# Minibinder variants against a Drosophila C-type lectin domain

The target is a C-type lectin domain-containing protein from Drosophila.

Target sequence: MCKHFLLLLLLGALSLKATPIDAAAIRRPSLVNATPIGQKIYYIEESLRVNWFHASNLCRQLNGFLVNLESEKELVELSARLHPAKSYWLSLYELATPGVYASQATGKDAQFLRWSAGQPDNIGGVEHCVELWRPGSWFQMNDASCETPLHFICELGAESD

Starting binder: MKSFEELSDEEIDAMNEAIEEMRAQARAMARAEAGQKNPQYVYNPDGSVSEDEAAYFLSKLGR

Modelled complex:
């Protein structure tokens, strides 16, 4: 009994003895639920589905916004981290000016669009928000009802100065 | 926006904490949406939509 307890205490002491070195080695924390890609940091929500308005508000609580895709390169790089069977809300919407897609992130007209074939189709006259989905080999943009619960992607905000 | 390399340790910790708080609120929002009942969806005990991602994907292909 004493020999086994002494061995366990020695193993525990070795673990504690390594703690000061381990503490020094792990001083810089890592992002737990956020993904740095290039110059941006993303929060990729793949568990919960919420409507576009809730997704937009949730991103703002992180001092960010729904992802504002700016280029084909960004689309390809971000898509490599996404689940191919899931759909994700983007910052784009048509609600301010019918027929004109704007970014809620910037308040400006969309600078980059990559529609799925035959989209936007505005089914039922109620599809005013933009999702990212993968109907074939690549993630593409599609219009959807803003009330549809989907996953979402935030760009995380911090002052760049 | 700052890149990850530009963030201080304190900013990283704050971001991680804010994300955890936001996720708790997201569950509450999903529960509130489920309370409005959409007959197209199945709801989890926490009120979020439990619809299989494959089922949603297939419904979109019908467009």
């Amino acid at each position: 009994m004493c020999k086994h307890f002494l061995l366990l205490l020695l193993l525990g002491a070795l673990s504690l003895k390594a703690t000061p070195i381990d503490a020094a080695a792990i001083r810089r924390p890592s992002l737990v639920n956020a993904t740095p890609i290039g110059q941006k940091i993303y929060y990729i929500e793949e568990s919960l589905r919420v409507n576009w308005f809730h997704a937009s508000n949730l991103c703002r609580q992180l001092n960010g916004f729904l992802v504002n895709l700016e280029s084909e390169k960004e689309l390809v790089e971000l898509s490599a981290r996404l689940h191919p069977a899931k759909s994700y809300w983007l910052s784009l919407y048509e609600l301010a000016t019918p027929g004109v897609y704007a970014s809620q992130a910037t308040g400006k007209d969309a600078q980059f669009l990559r529609w799925s074939a035959g989209q936007p189709d505005n089914i039922g006259g109620v599809e005013h928000c933009v999702e990212l989905w993968r109907p074939g080999s690549w993630f593409q943009m599609n219009d959807a009802s803003c009330e549809t619960p989907l996953h979402f992607i935030c760009e995380l905000g911090a002052e760049s100065d | 926006m700052k890149s990850f390399e530009e963030l201080s340790d304190e900013e990283i910790d704050a971001m991680n904490e804010a994300i955890e708080e936001m996720r708790a609120q997201a569950r509450a929002m999903a529960r509130a949406e489920a309370g409005q009942k959409n007959p197209q969806y199945v709801y989890n005990p926490d009120g979020s939509v439990s619809e299989d991602e494959a089922a949603y994907f297939l419904s979109k292909l019908g467009r």

All structures and binding effects here are computed estimates, and confirming them would take experiments.

## The binder's first helix

The first candidate combines N16G, I19S and Q25S. Predicted binding is much weaker than for the starting design, which remains the current lead. In that design, binder Asn16 hydrogen-bonds to the backbone of target Ser30 and Val32, Ile19 rests against target Asn33, Tyr43 and Leu62, and Gln25 hydrogen-bonds to target Gln61. The variant has no reliable bound structure. Its shorter side chains probably fall short of these partners, and glycine may also loosen the helix.

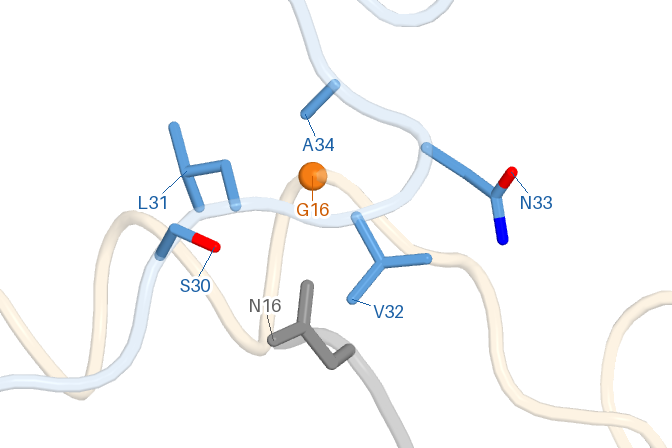
N16G laid onto the lead's pose near target Ser30 and Val32, with the old side chain in gray, the new residue in orange and target residues in blue. Here and below, any dashes link polar atoms that lie close in one sampled model; the text goes by what most predictions agree on, which may be fewer bonds.

With L7K, I19L and A26R, the binder is much less likely to bind, by the model. The original residues all meet hydrophobic surface: Leu7 at target Ile41, Ile19 at target Tyr43 and Leu62, and Ala26 at target Leu58. Long, charged side chains plausibly suit positions 7 and 26 poorly, but the variant's placement is uncertain and no single substitution can be blamed.

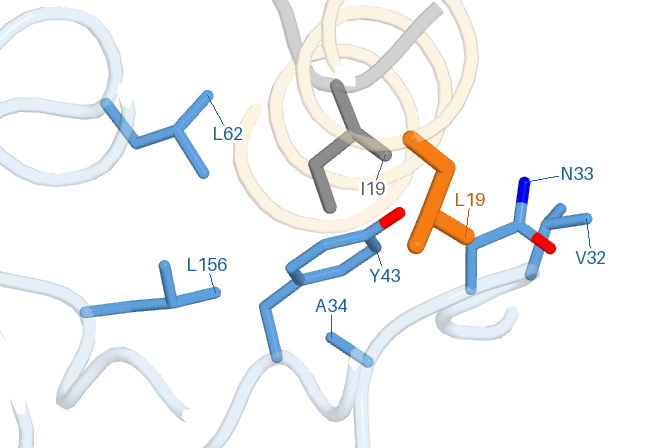
I19L overlaid on the lead's pose, with target Asn33, Tyr43 and Leu62.

Next come E5L, I19H and R27P, and predicted binding is weaker. Binder Glu5, in the N-terminal loop, only grazes target Arg28, while Arg27 lies against target Leu48. The new contacts cannot be assigned with confidence. Histidine brings a polar ring to the largely hydrophobic site of Ile19, and proline interrupts a helix's backbone hydrogen bonding, so either could contribute.

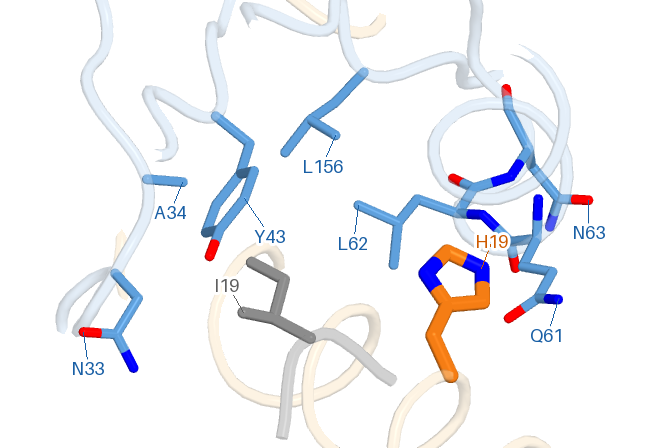
I19H superimposed on the lead's pose, among target Asn33, Tyr43, Leu62 and Leu156.

The pair Q25M and M29K makes binding less likely, by the model, and yields no dependable complex. Methionine cannot reproduce the hydrogen bond from binder Gln25 to target Gln61. Lysine puts a charge where binder Met29 covers target His54 and Leu58. Each substitution may therefore mismatch the polarity of its site.

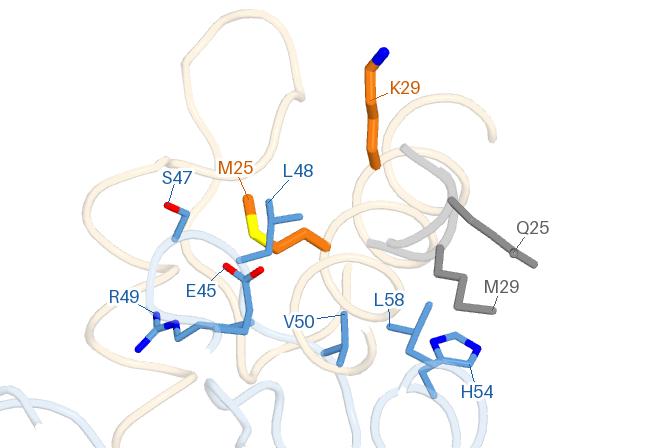
M29K and Q25M laid onto the lead's pose, with target Leu48, Val50, His54 and Leu58.

## The binder's N-terminal loop

K2L is tested alone, and predicted binding is much weaker. Binder Lys2 forms a backbone-to-backbone hydrogen bond with target Ala158 and lies along target Glu159 and Ser160. Leucine could in principle keep that bond, yet the model cannot settle on a placement. This suggests that the side chain matters, perhaps because its positive charge complements the target's acidic C-terminal stretch.

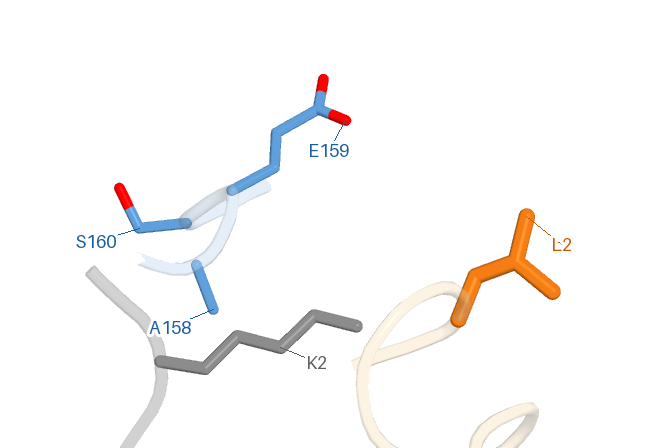
K2L overlaid on the lead's pose beside target Ala158, Glu159 and Ser160.

A candidate carrying F4L, N16Q and E33Q is much less likely to bind, by the model. Binder Phe4 nestles against target Leu31, Pro36 and Ile41, a patch that leucine may fill less fully. In the first helix, glutamine could be too long for the hydrogen bonds Asn16 makes to the target backbone, and it could alter those from Glu33 to target Asn51 and His54. These effects cannot be separated, and the variant's structure is uncertain.

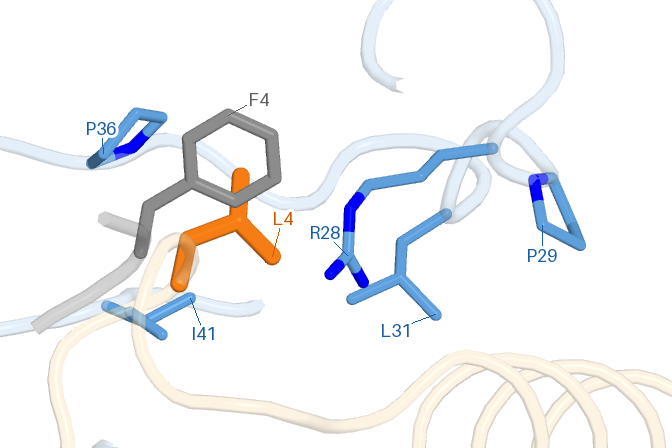
F4L with target Leu31, Pro36 and Ile41.

## The second helix and the N-terminal end

S3T and Y56R together give stronger predicted binding, and this candidate becomes the current lead. Binder Thr3 touches target Gln39 as serine did. In the second helix, Tyr56 lay against target Ser87 and Leu150 and hydrogen-bonded to target Glu131. Arginine keeps the Leu150 contact, hydrogen-bonds to Ser87 and forms a salt bridge with Glu131. Binder Tyr41 also gains contact with target Thr148. The charge pairing looks reasonable, but the gain belongs to the two substitutions jointly.

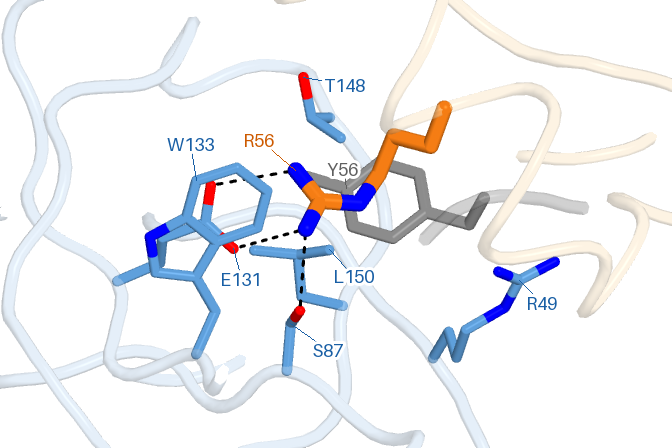
Y56R with target Ser87, Glu131 and Leu150.

Adding L7I, S50A and E53D to this lead weakens predicted binding. Binder Ile7 keeps the backbone hydrogen bond to target Arg28 but loses leucine's contact with target Ile41, and Ala50 lacks the backbone hydrogen bond Ser50 made to target Arg49. Asp53 trades glutamate's contact with target Ala85 for a salt bridge to target Arg49 and a hydrogen bond to the backbone of target Ser87. Other contacts come and go, with binder Met1 leaving target Phe65 and Thr3 leaving target Gln39. A looser N-terminal loop may outweigh the gains.

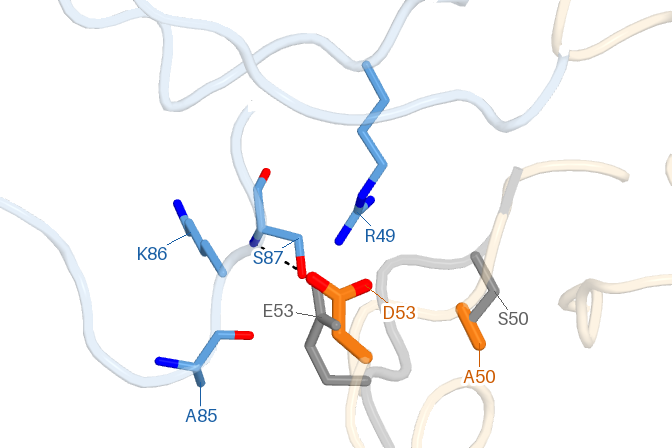
E53D and S50A with target Arg49, Ala85, Lys86 and Ser87.

The single substitution K2Q leaves the binder much less likely to bind, by the model, with no trustworthy bound arrangement. Glutamine is long and polar but uncharged. Together with the leucine result, this suggests that polarity alone cannot replace lysine's charge near target Glu159.

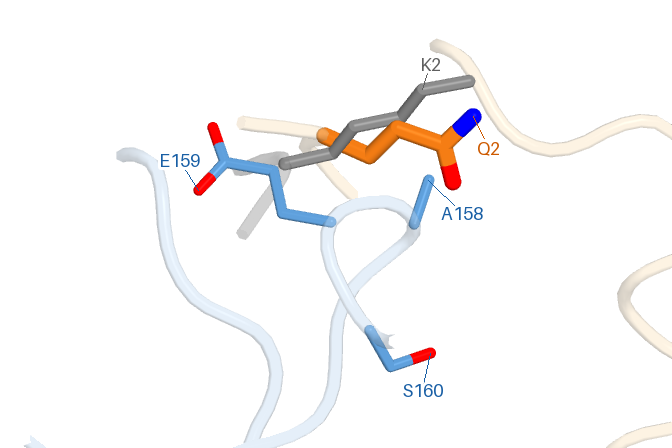
K2Q beside target Ala158, Glu159 and Ser160.

With L61A in the second helix, predicted binding is essentially unchanged, and the lead is kept. Neither leucine nor alanine makes a lasting contact with the target, which probably explains the tolerance. Binder Phe57 loses its contact with target Trp133 at no apparent cost.

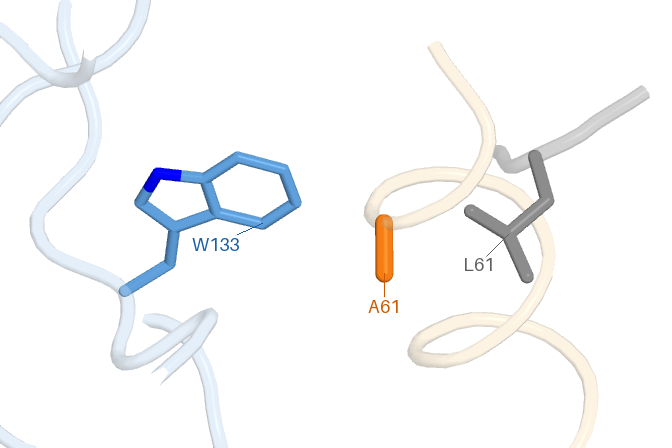
L61A near target Trp133, with the earlier binder laid onto the new pose.

I12L, near the start of the first helix, makes predicted binding weaker. Binder Ile12 rests on target Pro29, whereas leucine reaches target Arg28 and Leu31 as well. Further along, binder Met15 gains contact with target Leu31, and Arg23 loses its hydrogen bond to target Asn33. The contacts do not clearly explain the result, and touching more of the target is no guarantee of a better fit.

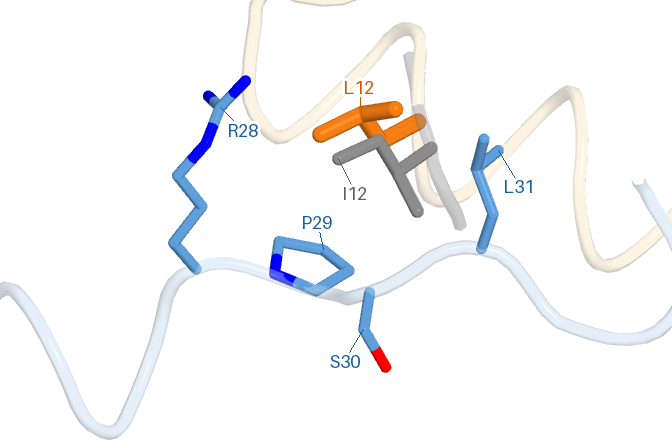
I12L with target Arg28, Pro29, Ser30 and Leu31.

K2F and R63K change both ends of the binder, and the model finds it much less likely to bind. Phenylalanine removes the charge of Lys2 beside target Ala158. Lysine keeps the charge of Arg63, which in the lead touches target Ile123 and forms a salt bridge with target Glu127. No reliable structure emerges. The other results at position 2 make K2F the likelier cause, though R63K is not tested alone.

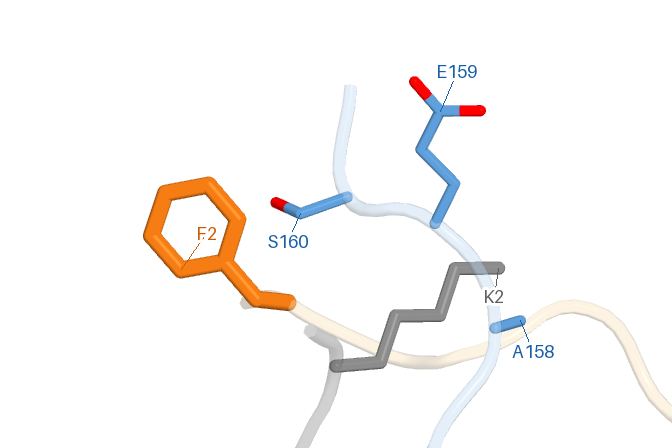
K2F superimposed on the lead's pose beside target Ala158, Glu159 and Ser160.

## Both helices and their adjoining loops

The combination R27I, F57S and L61A has much stronger predicted binding and becomes the current lead, retaining S3T and Y56R. Binder Ile27 meets target Leu48 as arginine did, now with a purely hydrophobic side chain. Ser57 gives up phenylalanine's contact with target Trp133, which Ala61 only brushes.

Nearby contacts rearrange. Binder Ala26 moves from target Leu58 to Leu48, and Arg23 exchanges its hydrogen bond to target Asn33 for a salt bridge with target Glu45. Binder Gln40 gains a hydrogen bond to target Asn51, while Gln25 loses its bond to target Gln61. A better hydrophobic match at Leu48 is a plausible reason for the gain. L61A alone was neutral, but the contributions of R27I and F57S remain unseparated.

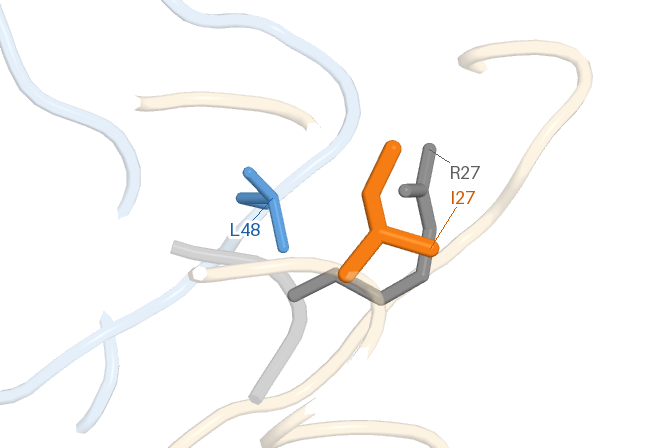
R27I beside target Leu48.

For N16Y, I19M and D52E, predicted binding is much weaker, and the binder's position is unresolved. Tyrosine is probably too bulky to mimic Asn16 against the backbone of target Ser30 and Val32. Methionine replaces the branched Ile19 with a more flexible chain at target Tyr43 and Leu62. Glutamate preserves the charge of Asp52, but its extra length could disturb the salt bridge to target Arg49.

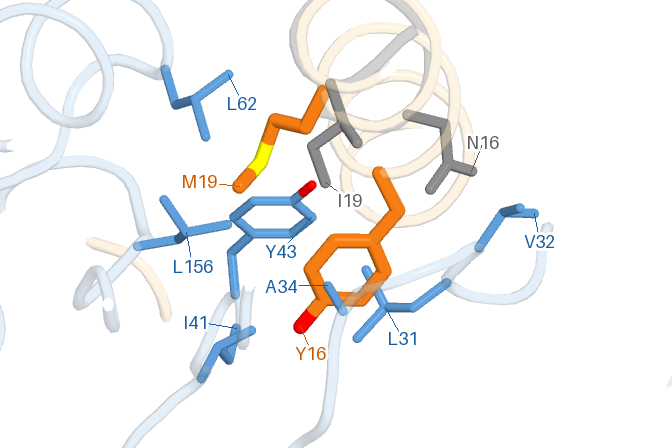
I19M and N16Y laid onto the lead's pose, with target Leu31, Val32, Tyr43 and Leu62.

R56Y restores the starting residue in the second helix. This candidate is more likely to bind, by the model, and takes over as the current lead. Arginine's salt bridge with target Glu131 and hydrogen bond to target Ser87 disappear. Tyrosine both hydrogen-bonds to Glu131 and lies against it, while keeping contact with target Thr148 and Leu150. Binder Gln40 adds a hydrogen bond to target His54. A ring with a polar tip may suit this partly hydrophobic site better, so the earlier gain from S3T and Y56R may have come from threonine or depended on that sequence background.

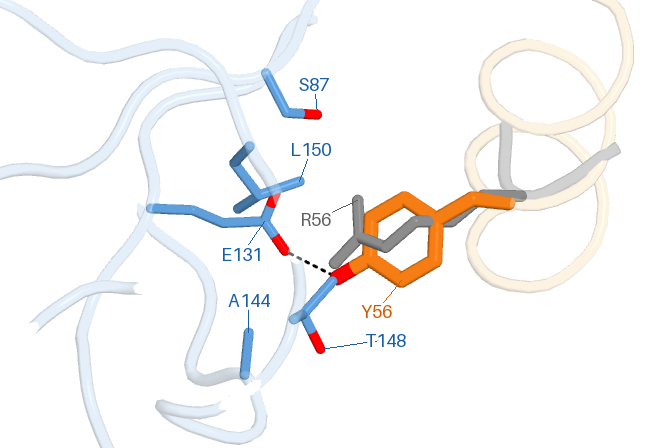
R56Y with target Ser87, Glu131, Thr148 and Leu150.

One helical turn away, E53S makes predicted binding much weaker. In the current lead, binder Glu53 forms a salt bridge with target Arg49 and a hydrogen bond to target His151. Serine, short and neutral, holds no stable contact. The binder shifts, with Ala26 moving from target Leu48 back to Leu58, Gln40 losing its bond to target His54 and Tyr41 leaving target Val50. Glutamate's reach and charge appear to help position the binder as a whole.

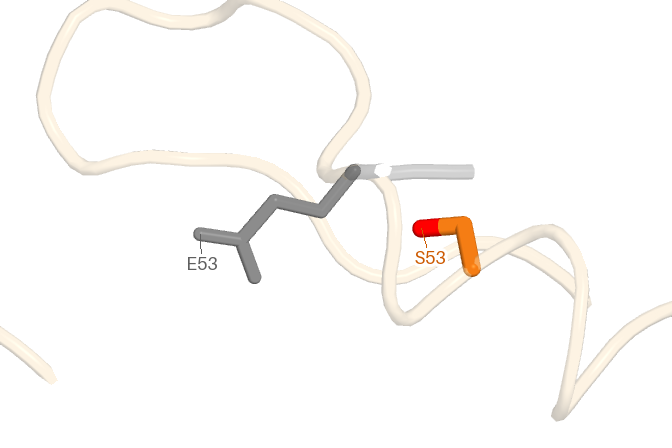
E53S with the earlier binder laid onto the new pose and no target residue close enough to draw.

E5D, in the N-terminal loop, leaves predicted binding about the same and is not carried forward. Both acidic side chains only skim target Arg28, so the difference in length probably matters little.

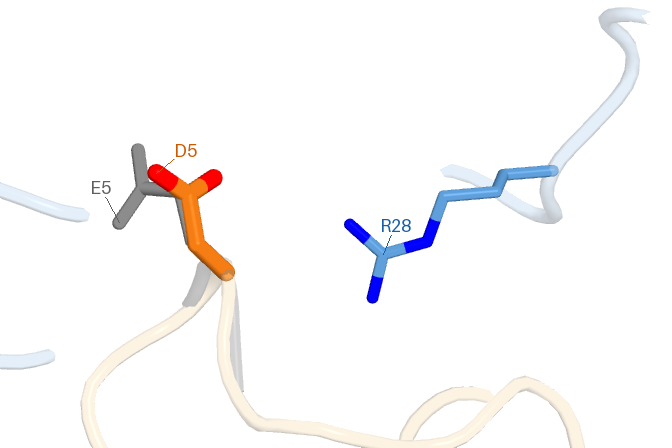
E5D near target Arg28.

With A18W, R23K and V42W, the candidate is much less likely to bind, by the model. Binder Ala18 sits at the edge of target Leu62, and Arg23 hydrogen-bonds to target Tyr43 and pairs with target Glu45. Val42, in the connecting loop, makes a backbone-to-backbone hydrogen bond with target Arg49 and touches target Pro149. The variant cannot be placed reliably. Either tryptophan might crowd the interface, and lysine may be unable to serve both of arginine's partners.

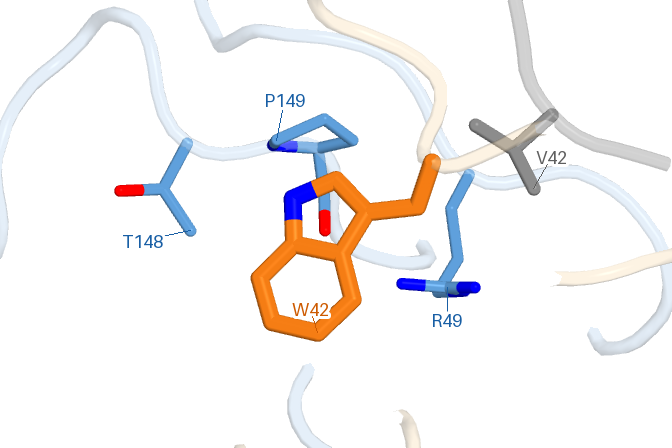
V42W overlaid on the lead's pose, with target Arg49, Thr148 and Pro149.

## The whole interface

The best design overall is the lead produced by R56Y. It differs from the start by S3T, R27I, F57S and L61A. Its predicted binding is much stronger than the start's, and its interface is modelled with confidence.

Final binder: MKTFEELSDEEIDAMNEAIEEMRAQAIAMARAEAGQKNPQYVYNPDGSVSEDEAAYSLSKAGR

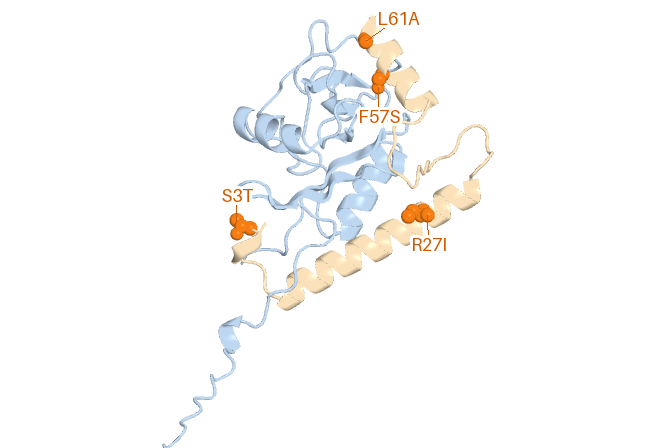
The final complex, with the target in pale blue, the binder in pale orange and side chains that differ from the start as orange spheres.

In the binder's N-terminal loop, the predictions favor Lys2 beside target Ala158 and Glu159, with hydrophobic Phe4 and Leu7 around target Ile41. Along the first helix they favor Ile12 on target Pro29, a compact, polar Asn16 against the target backbone, and Arg23 reaching target Tyr43 and Glu45. Binder Met15, Ile19, Met22, Ala26 and Ile27 supply a hydrophobic face for target Ile41, Tyr43, Leu48, Leu58 and Leu62. In the connecting loop, Val42 and Asn44 pair backbones with target Arg49 and Ser47. In the second helix, the favored design offers acidic Asp52 and Glu53 to target Arg49, and Tyr56 and Lys60 to target Glu131.

Single substitutions support Lys2, Ile12, Glu53 and Tyr56 most directly, while the other preferences rest on combined substitutions or modelled contacts. Binder positions 5 and 61 tolerate aspartate and alanine, respectively. The predictions argue against neutral replacements for Lys2, a short, neutral residue at 53 and leucine at 12. More tentatively, they discourage glycine or proline in the first helix, polar or charged residues on its hydrophobic face, and bulky side chains where the binder bonds to the target's backbone.